The binder covered a mostly helical surface of its target, the phosphomevalonate dehydratase small subunit-like domain-containing protein from the Bacteroidota/Chlorobiota group. There, methionines and other nonpolar side chains lay beside a glutamate, a tyrosine and a serine-bearing loop. The binder, a 65-residue miniprotein, laid two helices across this patch. All structures and effects on binding described here were computed from modelled interfaces, not measured.

Target sequence: MKNFNVRKIVRGNVSGEAVVLPGSFSFLGDVDMNTSEIISADSPEKGNFIKDKILIYKDTKGSSGGMVVLMTMAKKGIAPKAIATVKPVDYNLAEGAILTKVPFVCEPDGDILNEIKTGDFVYFNSDEGIISVD

Starting binder sequence: MSEDARQLKVLENISKPLIEMIERSENSETRKILVAALKAIADAKAAVYIPLFREVKEERRRRRR

## Step 1: Position 53

With binder Phe53 changed to Trp, the design ranked level with the start, which remained the working design. On the second helix, Phe53 had rested against target Leu28 and Met33, whereas Trp found no lasting partner. Hydrogen bonds to target Ser63 and Ser64 also disappeared, so the contacts did not explain the tie.

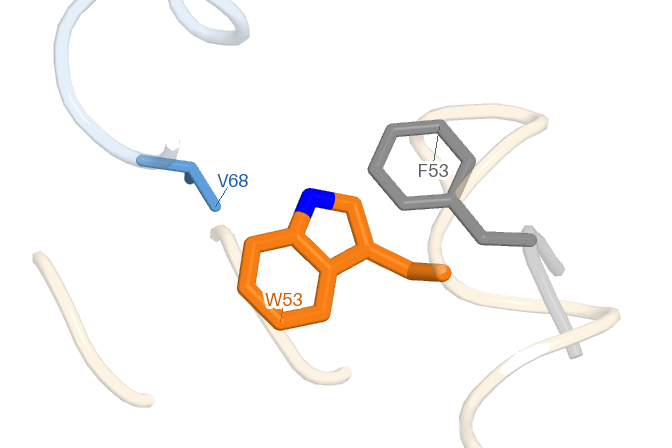
Phe53 to Trp near target Val68, with the old side chain gray, the new one orange and target residues blue. These views use one predicted model apiece and draw its polar contacts as dashes; the description keeps to bonds found in a majority of the models.

## Step 2: Positions 19 and 35

Binder Ile19 to Val and Val35 to Tyr left predicted binding about the same and were not kept. On the first helix, the smaller Val19 still reached target Tyr91, Glu95 and Ile98. Tyr35 leaned on target Ile98, which Val35 had only grazed, without evident benefit.

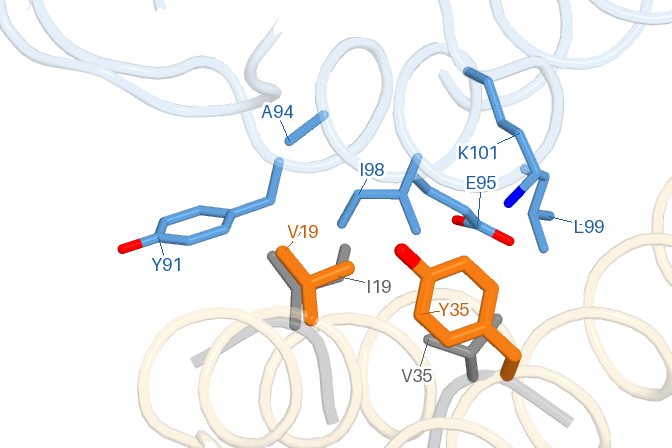
Ile19 to Val and Val35 to Tyr, with target Tyr91, Glu95, Ile98 and Leu99.

## Step 3: Position 15

Changing binder Ser15 to Tyr brought a large predicted loss and was rejected. The small serine had hydrogen-bonded to target Glu95 from the first helix. The variant could not be placed reliably on the target, perhaps because a ring needed more room than this spot offered.

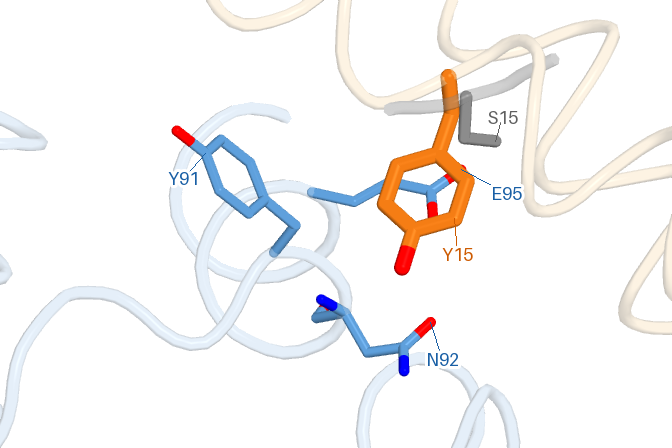
Ser15 to Tyr, with target Tyr91, Asn92 and Glu95.

## Step 4: Positions 38, 53 and 57

Binder Leu38 to Pro, Phe53 to Ile and Lys57 to Arg together ranked far lower and were dropped. Leu38 had lain against target Glu95, Ile98 and Leu99, and Phe53 against target Leu28 and Met33, while Lys57 had no regular partner. No trustworthy complex emerged. Proline could have disrupted the second helix, though its effect was not isolated.

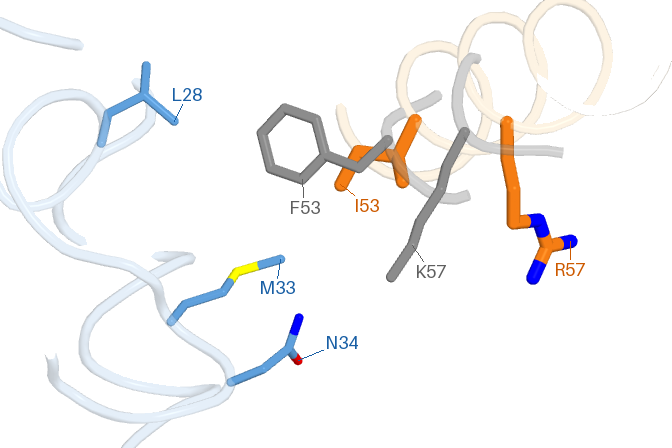
Phe53 to Ile and Lys57 to Arg, with target Leu28, Met33 and Asn34.

## Step 5: Position 38

Binder Leu38 to Tyr, made alone, scored far below the working design and was discarded. Again the binding arrangement was uncertain. Leucine's flexible, nonpolar side chain probably fitted beside target Ile98 and Leu99 in a way that a rigid, hydroxyl-tipped ring could not.

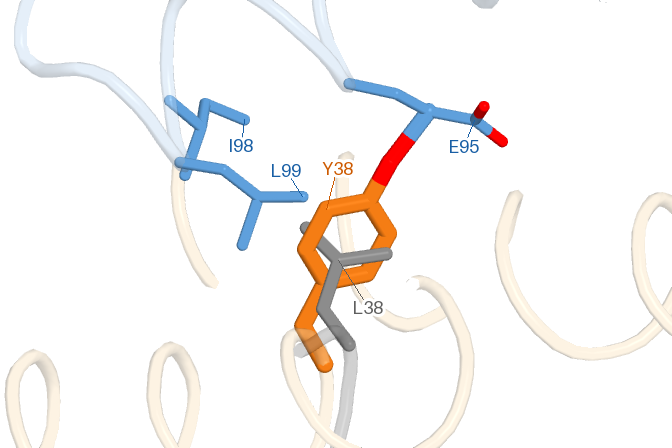
Leu38 to Tyr, with target Glu95, Ile98 and Leu99.

## Step 6: Positions 39 and 50

Predicted binding hardly moved with binder Lys39 to Gln and Ile50 to Val, so neither was adopted. Gln39 touched target Leu99 as lysine had, suggesting that this contact needed no charge. Neither residue at position 50 engaged the target consistently. Binder Lys45 lost its hydrogen bond to target Ser64 at no apparent cost.

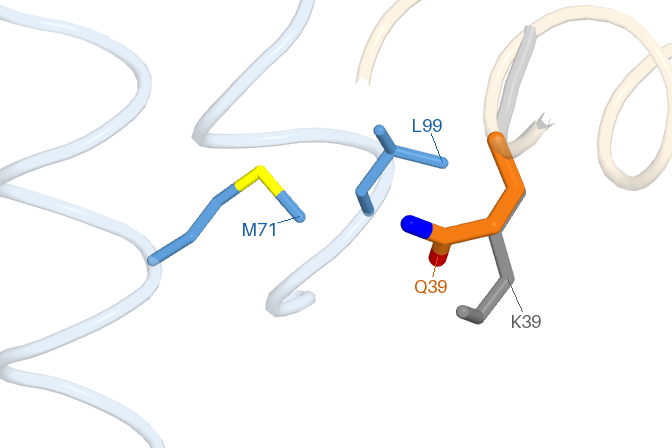
Lys39 to Gln, with target Met71 and Leu99.

## Step 7: Positions 19 and 49

Binder Ile19 to Val and Tyr49 to Phe gave a predicted gain, and this variant became the working design. Val19 kept isoleucine's partners. Tyr49 had hydrogen-bonded to target Ser63 and the Gly65 backbone; lacking the hydroxyl, Phe49 instead nestled against target Leu28, Gly65 and Val68, while binder Ala46 drew away from that valine. A nonpolar ring plausibly suited these neighbours better, but neither substitution was tested alone.

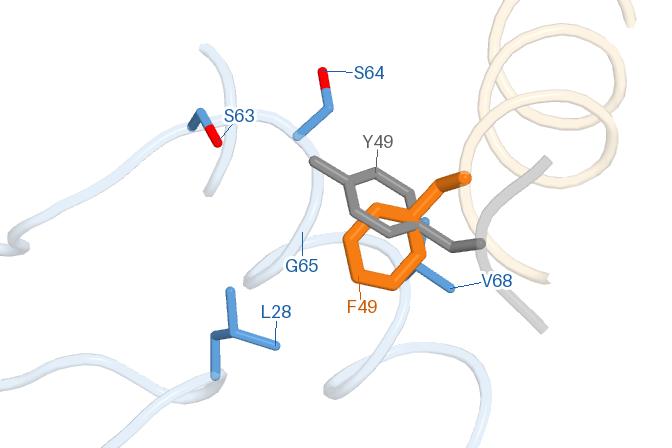
Tyr49 to Phe, with target Leu28, Ser63, Ser64, Gly65 and Val68.

## Step 8: Position 23

Binder Glu23 to Leu was predicted to strengthen binding and was carried forward. This first-helix position traded a salt bridge with target Arg7 for contact with Ile9, on a target strand. Binder Val19 and Leu38 loosened from target Ile98, and binder Glu20 lost its hydrogen bond to target Tyr91. Covering nonpolar surface apparently outweighed these losses, perhaps because water competes with surface salt bridges.

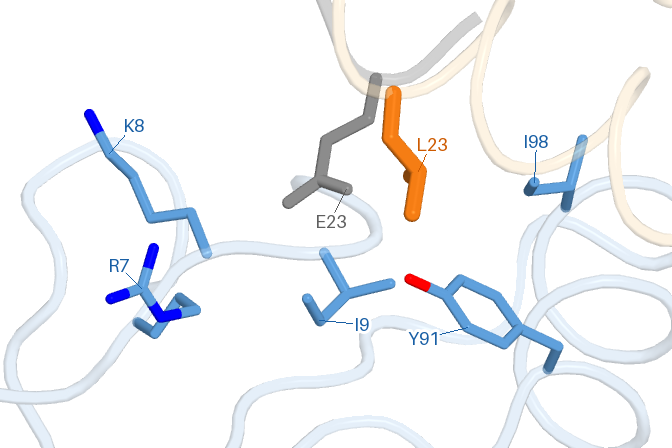
Glu23 to Leu, with target Arg7, Ile9, Tyr91 and Ile98.

## Step 9: Position 23

Exchanging binder Leu23 for Ile made little difference to the ranking, and leucine stayed. Isoleucine also met target Ile9, while binder Ile22 and Leu38 closed on target Ile98. Nonpolar character seemed to matter more here than where the side chain branched.

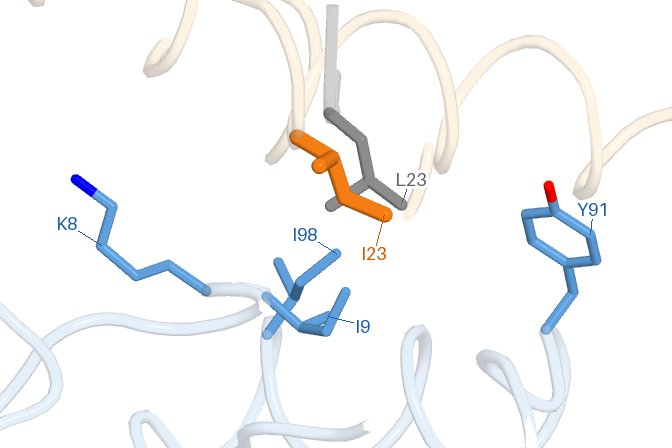
Leu23 to Ile, with target Lys8, Ile9, Tyr91 and Ile98.

## Step 10: Positions 45, 46 and 50

Binder Lys45 to Gln, Ala46 to Ile and Ile50 to Phe ranked higher together and entered the working design. Gln45 gave up lysine's contacts with target Ser64, stayed against Met67 and replaced the salt bridge to Glu95 with a hydrogen bond. Ala46 and Ile50 had only brushed target Val68; now Ile46 covered target Met67, Val68 and Met71, and Phe50 also lay on Val68. Contact with target Met71 shifted from binder Ala42 to Lys39. Fuller coverage of this nonpolar helix was a likely explanation, although individual contributions were not separated.

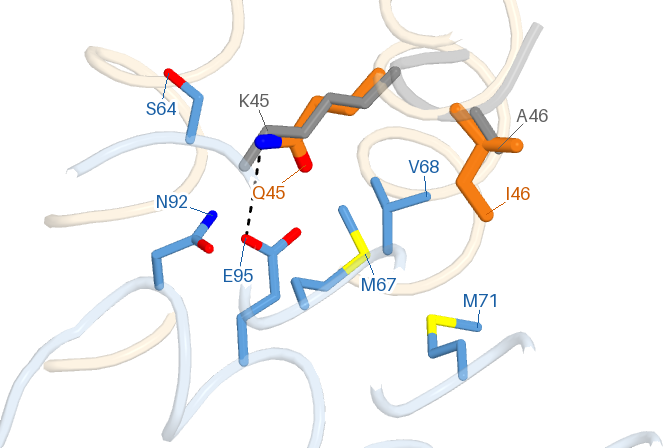
Lys45 to Gln and Ala46 to Ile, with target Met67, Val68, Met71 and Glu95.

## Step 11: Position 22

Binder Ile22 to Val scored about even with the working design and was not retained. Valine settled against target Ile98, which isoleucine had merely skimmed, and binder Leu23 reached it too. Extra contact there again brought no clear advantage.

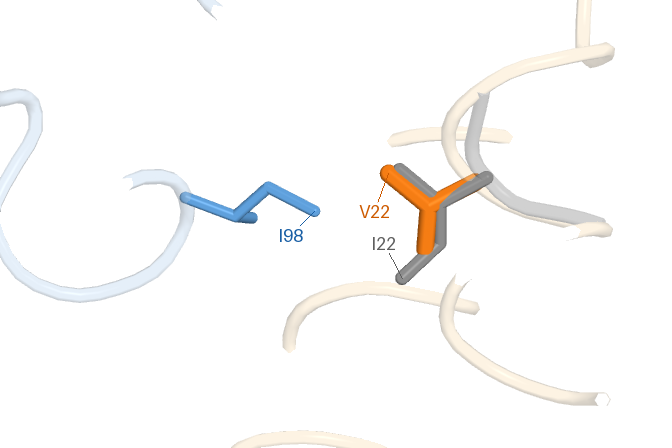
Ile22 to Val, with target Ile98.

## Step 12: Position 12

There was no appreciable predicted change from binder Glu12 to Gln, so glutamate remained. Glu12 had hydrogen-bonded to Ser64 in the target's loop, and Gln12 sat against that serine and bonded to its backbone. The negative charge appeared dispensable.

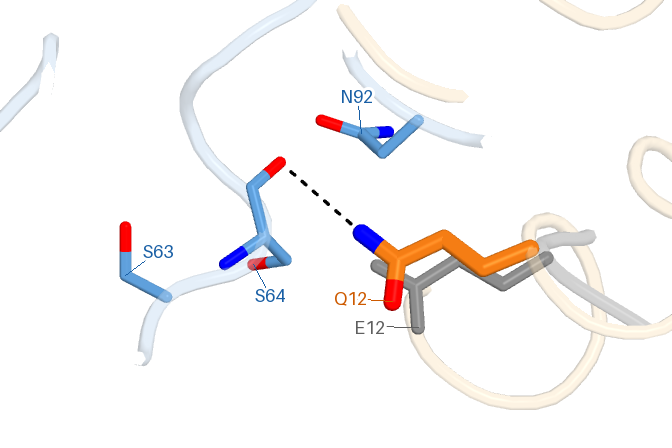
Glu12 to Gln, with target Ser63, Ser64 and Asn92.

## Step 13: Positions 23, 50 and 53

Binder Leu23 to Gln, Phe50 to Val and Phe53 to Val were predicted to weaken binding and were set aside. Polar Gln23 only grazed target Ile9, and the short valines lost the rings' contacts with target Val68, Leu28 and Met33. Binder Val19 regained target Ile98, and binder Glu20 its bond to target Tyr91, apparently too little to offset the lost nonpolar coverage.

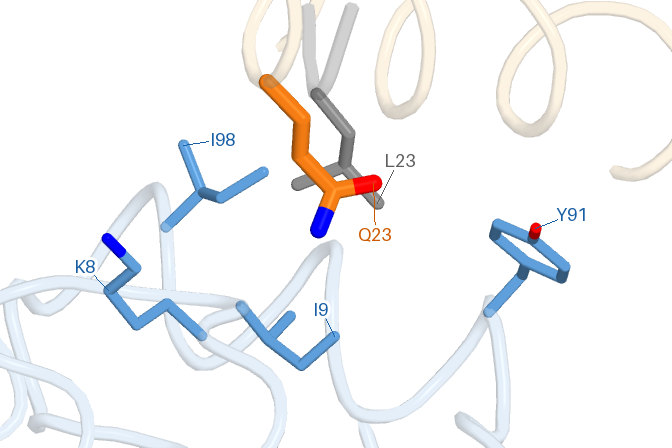
Leu23 to Gln, with target Lys8, Ile9, Tyr91 and Ile98.

## Step 14: Positions 42 and 45

A large predicted loss followed binder Ala42 to Lys and Gln45 to Val, and both were rejected. Lys42 kept alanine's contact with target Met67, reached Leu99 and formed a salt bridge with Glu95, but Val45 lost glutamine's hold on Met67 and Glu95. Binder Lys39, Ile46 and Phe49 also shed contacts. The long lysine may have crowded the second helix, or valine may have been too short to replace glutamine.

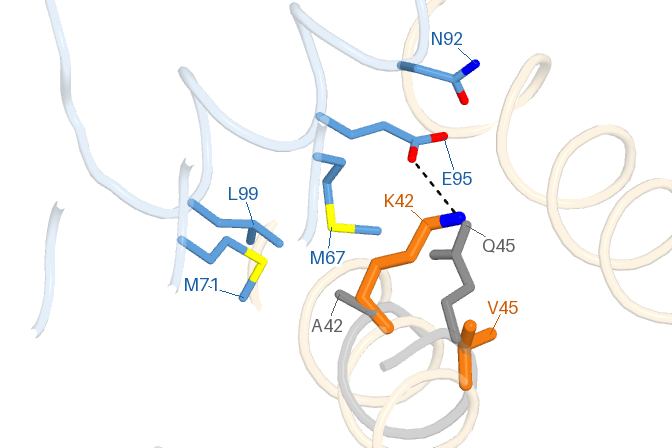
Ala42 to Lys and Gln45 to Val, with target Met67, Glu95 and Leu99.

## Step 15: Positions 12 and 38

With binder Glu12 to Trp and Leu38 to Ile, the design ranked lower and went no further. Trp12 exchanged the hydrogen bond to target Ser64 for contact with Tyr91 and Asn92. Ile38 kept only target Leu99, losing Glu95 and Ile98, and binder Gln45 no longer bonded to target Glu95. Either the missing hydrogen bonds or the poorer fit at position 38 could have been responsible.

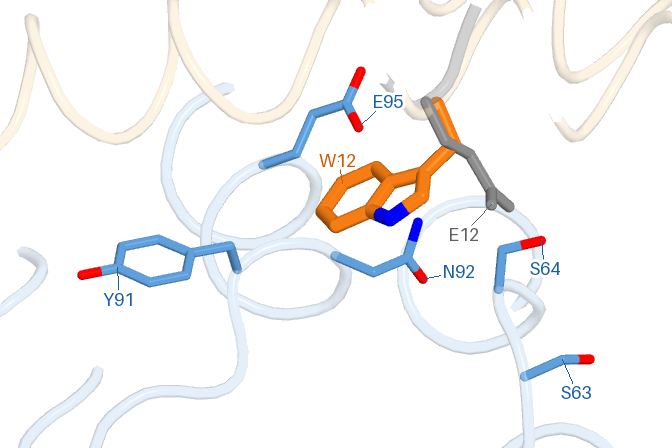
Glu12 to Trp, with target Ser64, Tyr91 and Asn92.

## Step 16: Position 15

Binder Ser15 to Ala left the ranking essentially unchanged, and serine was kept. Alanine could not hydrogen-bond to target Glu95 and made only glancing contact, while binder Val19 regained target Ile98. Given the earlier tyrosine result, small size seemed more important here than the hydroxyl.

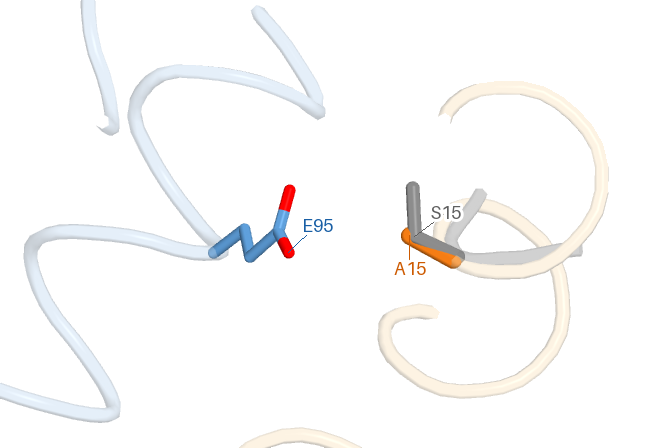
Ser15 to Ala, with target Glu95.

## Step 17: Positions 16, 38 and 45

Binder Lys16 to Pro, Leu38 to Val and Gln45 to Asn were predicted to impair binding sharply and were discarded. Pro16 still touched target Tyr91 but may have distorted the first helix. The shorter Val38 lost target Ile98, and Asn45 lost the bond to target Glu95. Binder Lys39 and Ile46 also slipped from target Met71 and Met67, respectively. No single cause could be identified.

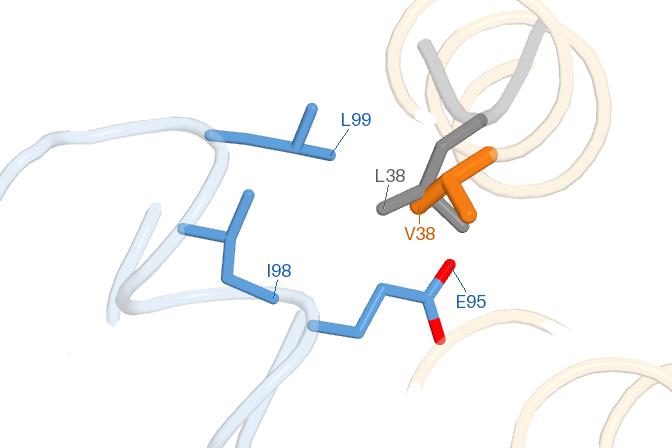
Leu38 to Val, with target Glu95, Ile98 and Leu99.

## Step 18: Positions 45 and 46

Binder Gln45 to Met and Ile46 to Lys scored below the working design and were not adopted. Met45 stayed against target Met67 but lacked glutamine's hydrogen bond to Glu95. Lys46 retained target Val68 while losing Met67 and Met71, and binder Lys39 also left that last methionine. A charged side chain probably suited this nonpolar patch poorly, though the lost bond could also have mattered.

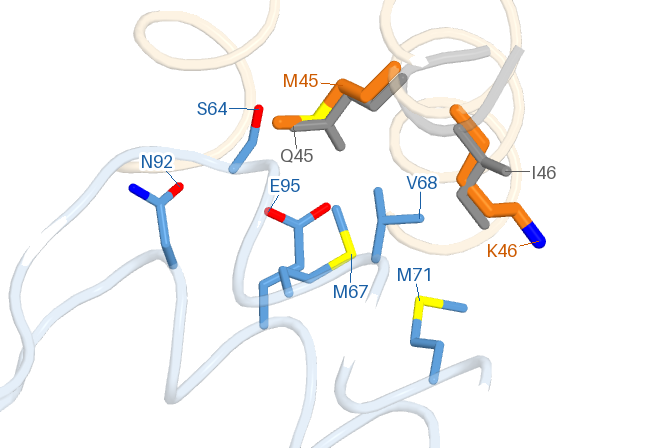
Gln45 to Met and Ile46 to Lys, with target Met67, Val68, Met71 and Glu95.

## The resulting design

The best design was the one from step 10, which ranked far above the start and had a confidently predicted interface. It carried Ile19 to Val, Glu23 to Leu, Lys45 to Gln, Ala46 to Ile, Tyr49 to Phe and Ile50 to Phe.

Final binder sequence: MSEDARQLKVLENISKPLVEMILRSENSETRKILVAALKAIADAQIAVFFPLFREVKEERRRRRR

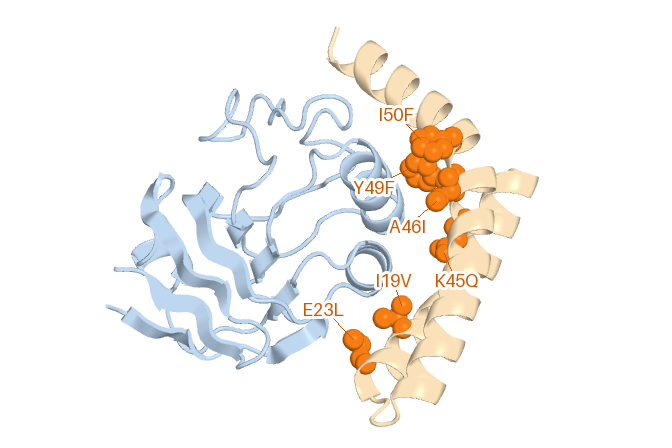
The whole final complex, with the target pale blue, the binder pale orange and side chains that differ from the start as orange spheres.

## What the predictions favored

The predictions favored broad nonpolar coverage from the binder's second helix: Leu38 against target Ile98 and Leu99, Ile46 over target Met67, Val68 and Met71, and phenylalanines at 49, 50 and 53 spanning target Leu28, Met33 and Val68. Most of this support came from combined substitutions. On the first helix, they favored Leu or Ile at 23 against target Ile9, Val or Ile at 19 beside target Tyr91, and a small residue at 15.

Among the binder's polar residues, Glu or Gln served at 12 beside target Ser64. Gln45 hydrogen-bonded to target Glu95, and every later variant that lost this bond ranked lower, although each had other changes.

The clearest things to avoid were tyrosines at binder positions 15 and 38. Helical prolines, other replacements for Leu38, and lysine at 42 or 46 appeared only in losing combinations. Salt bridges were no guarantee of a predicted gain, and the best design had given up both of those it started with.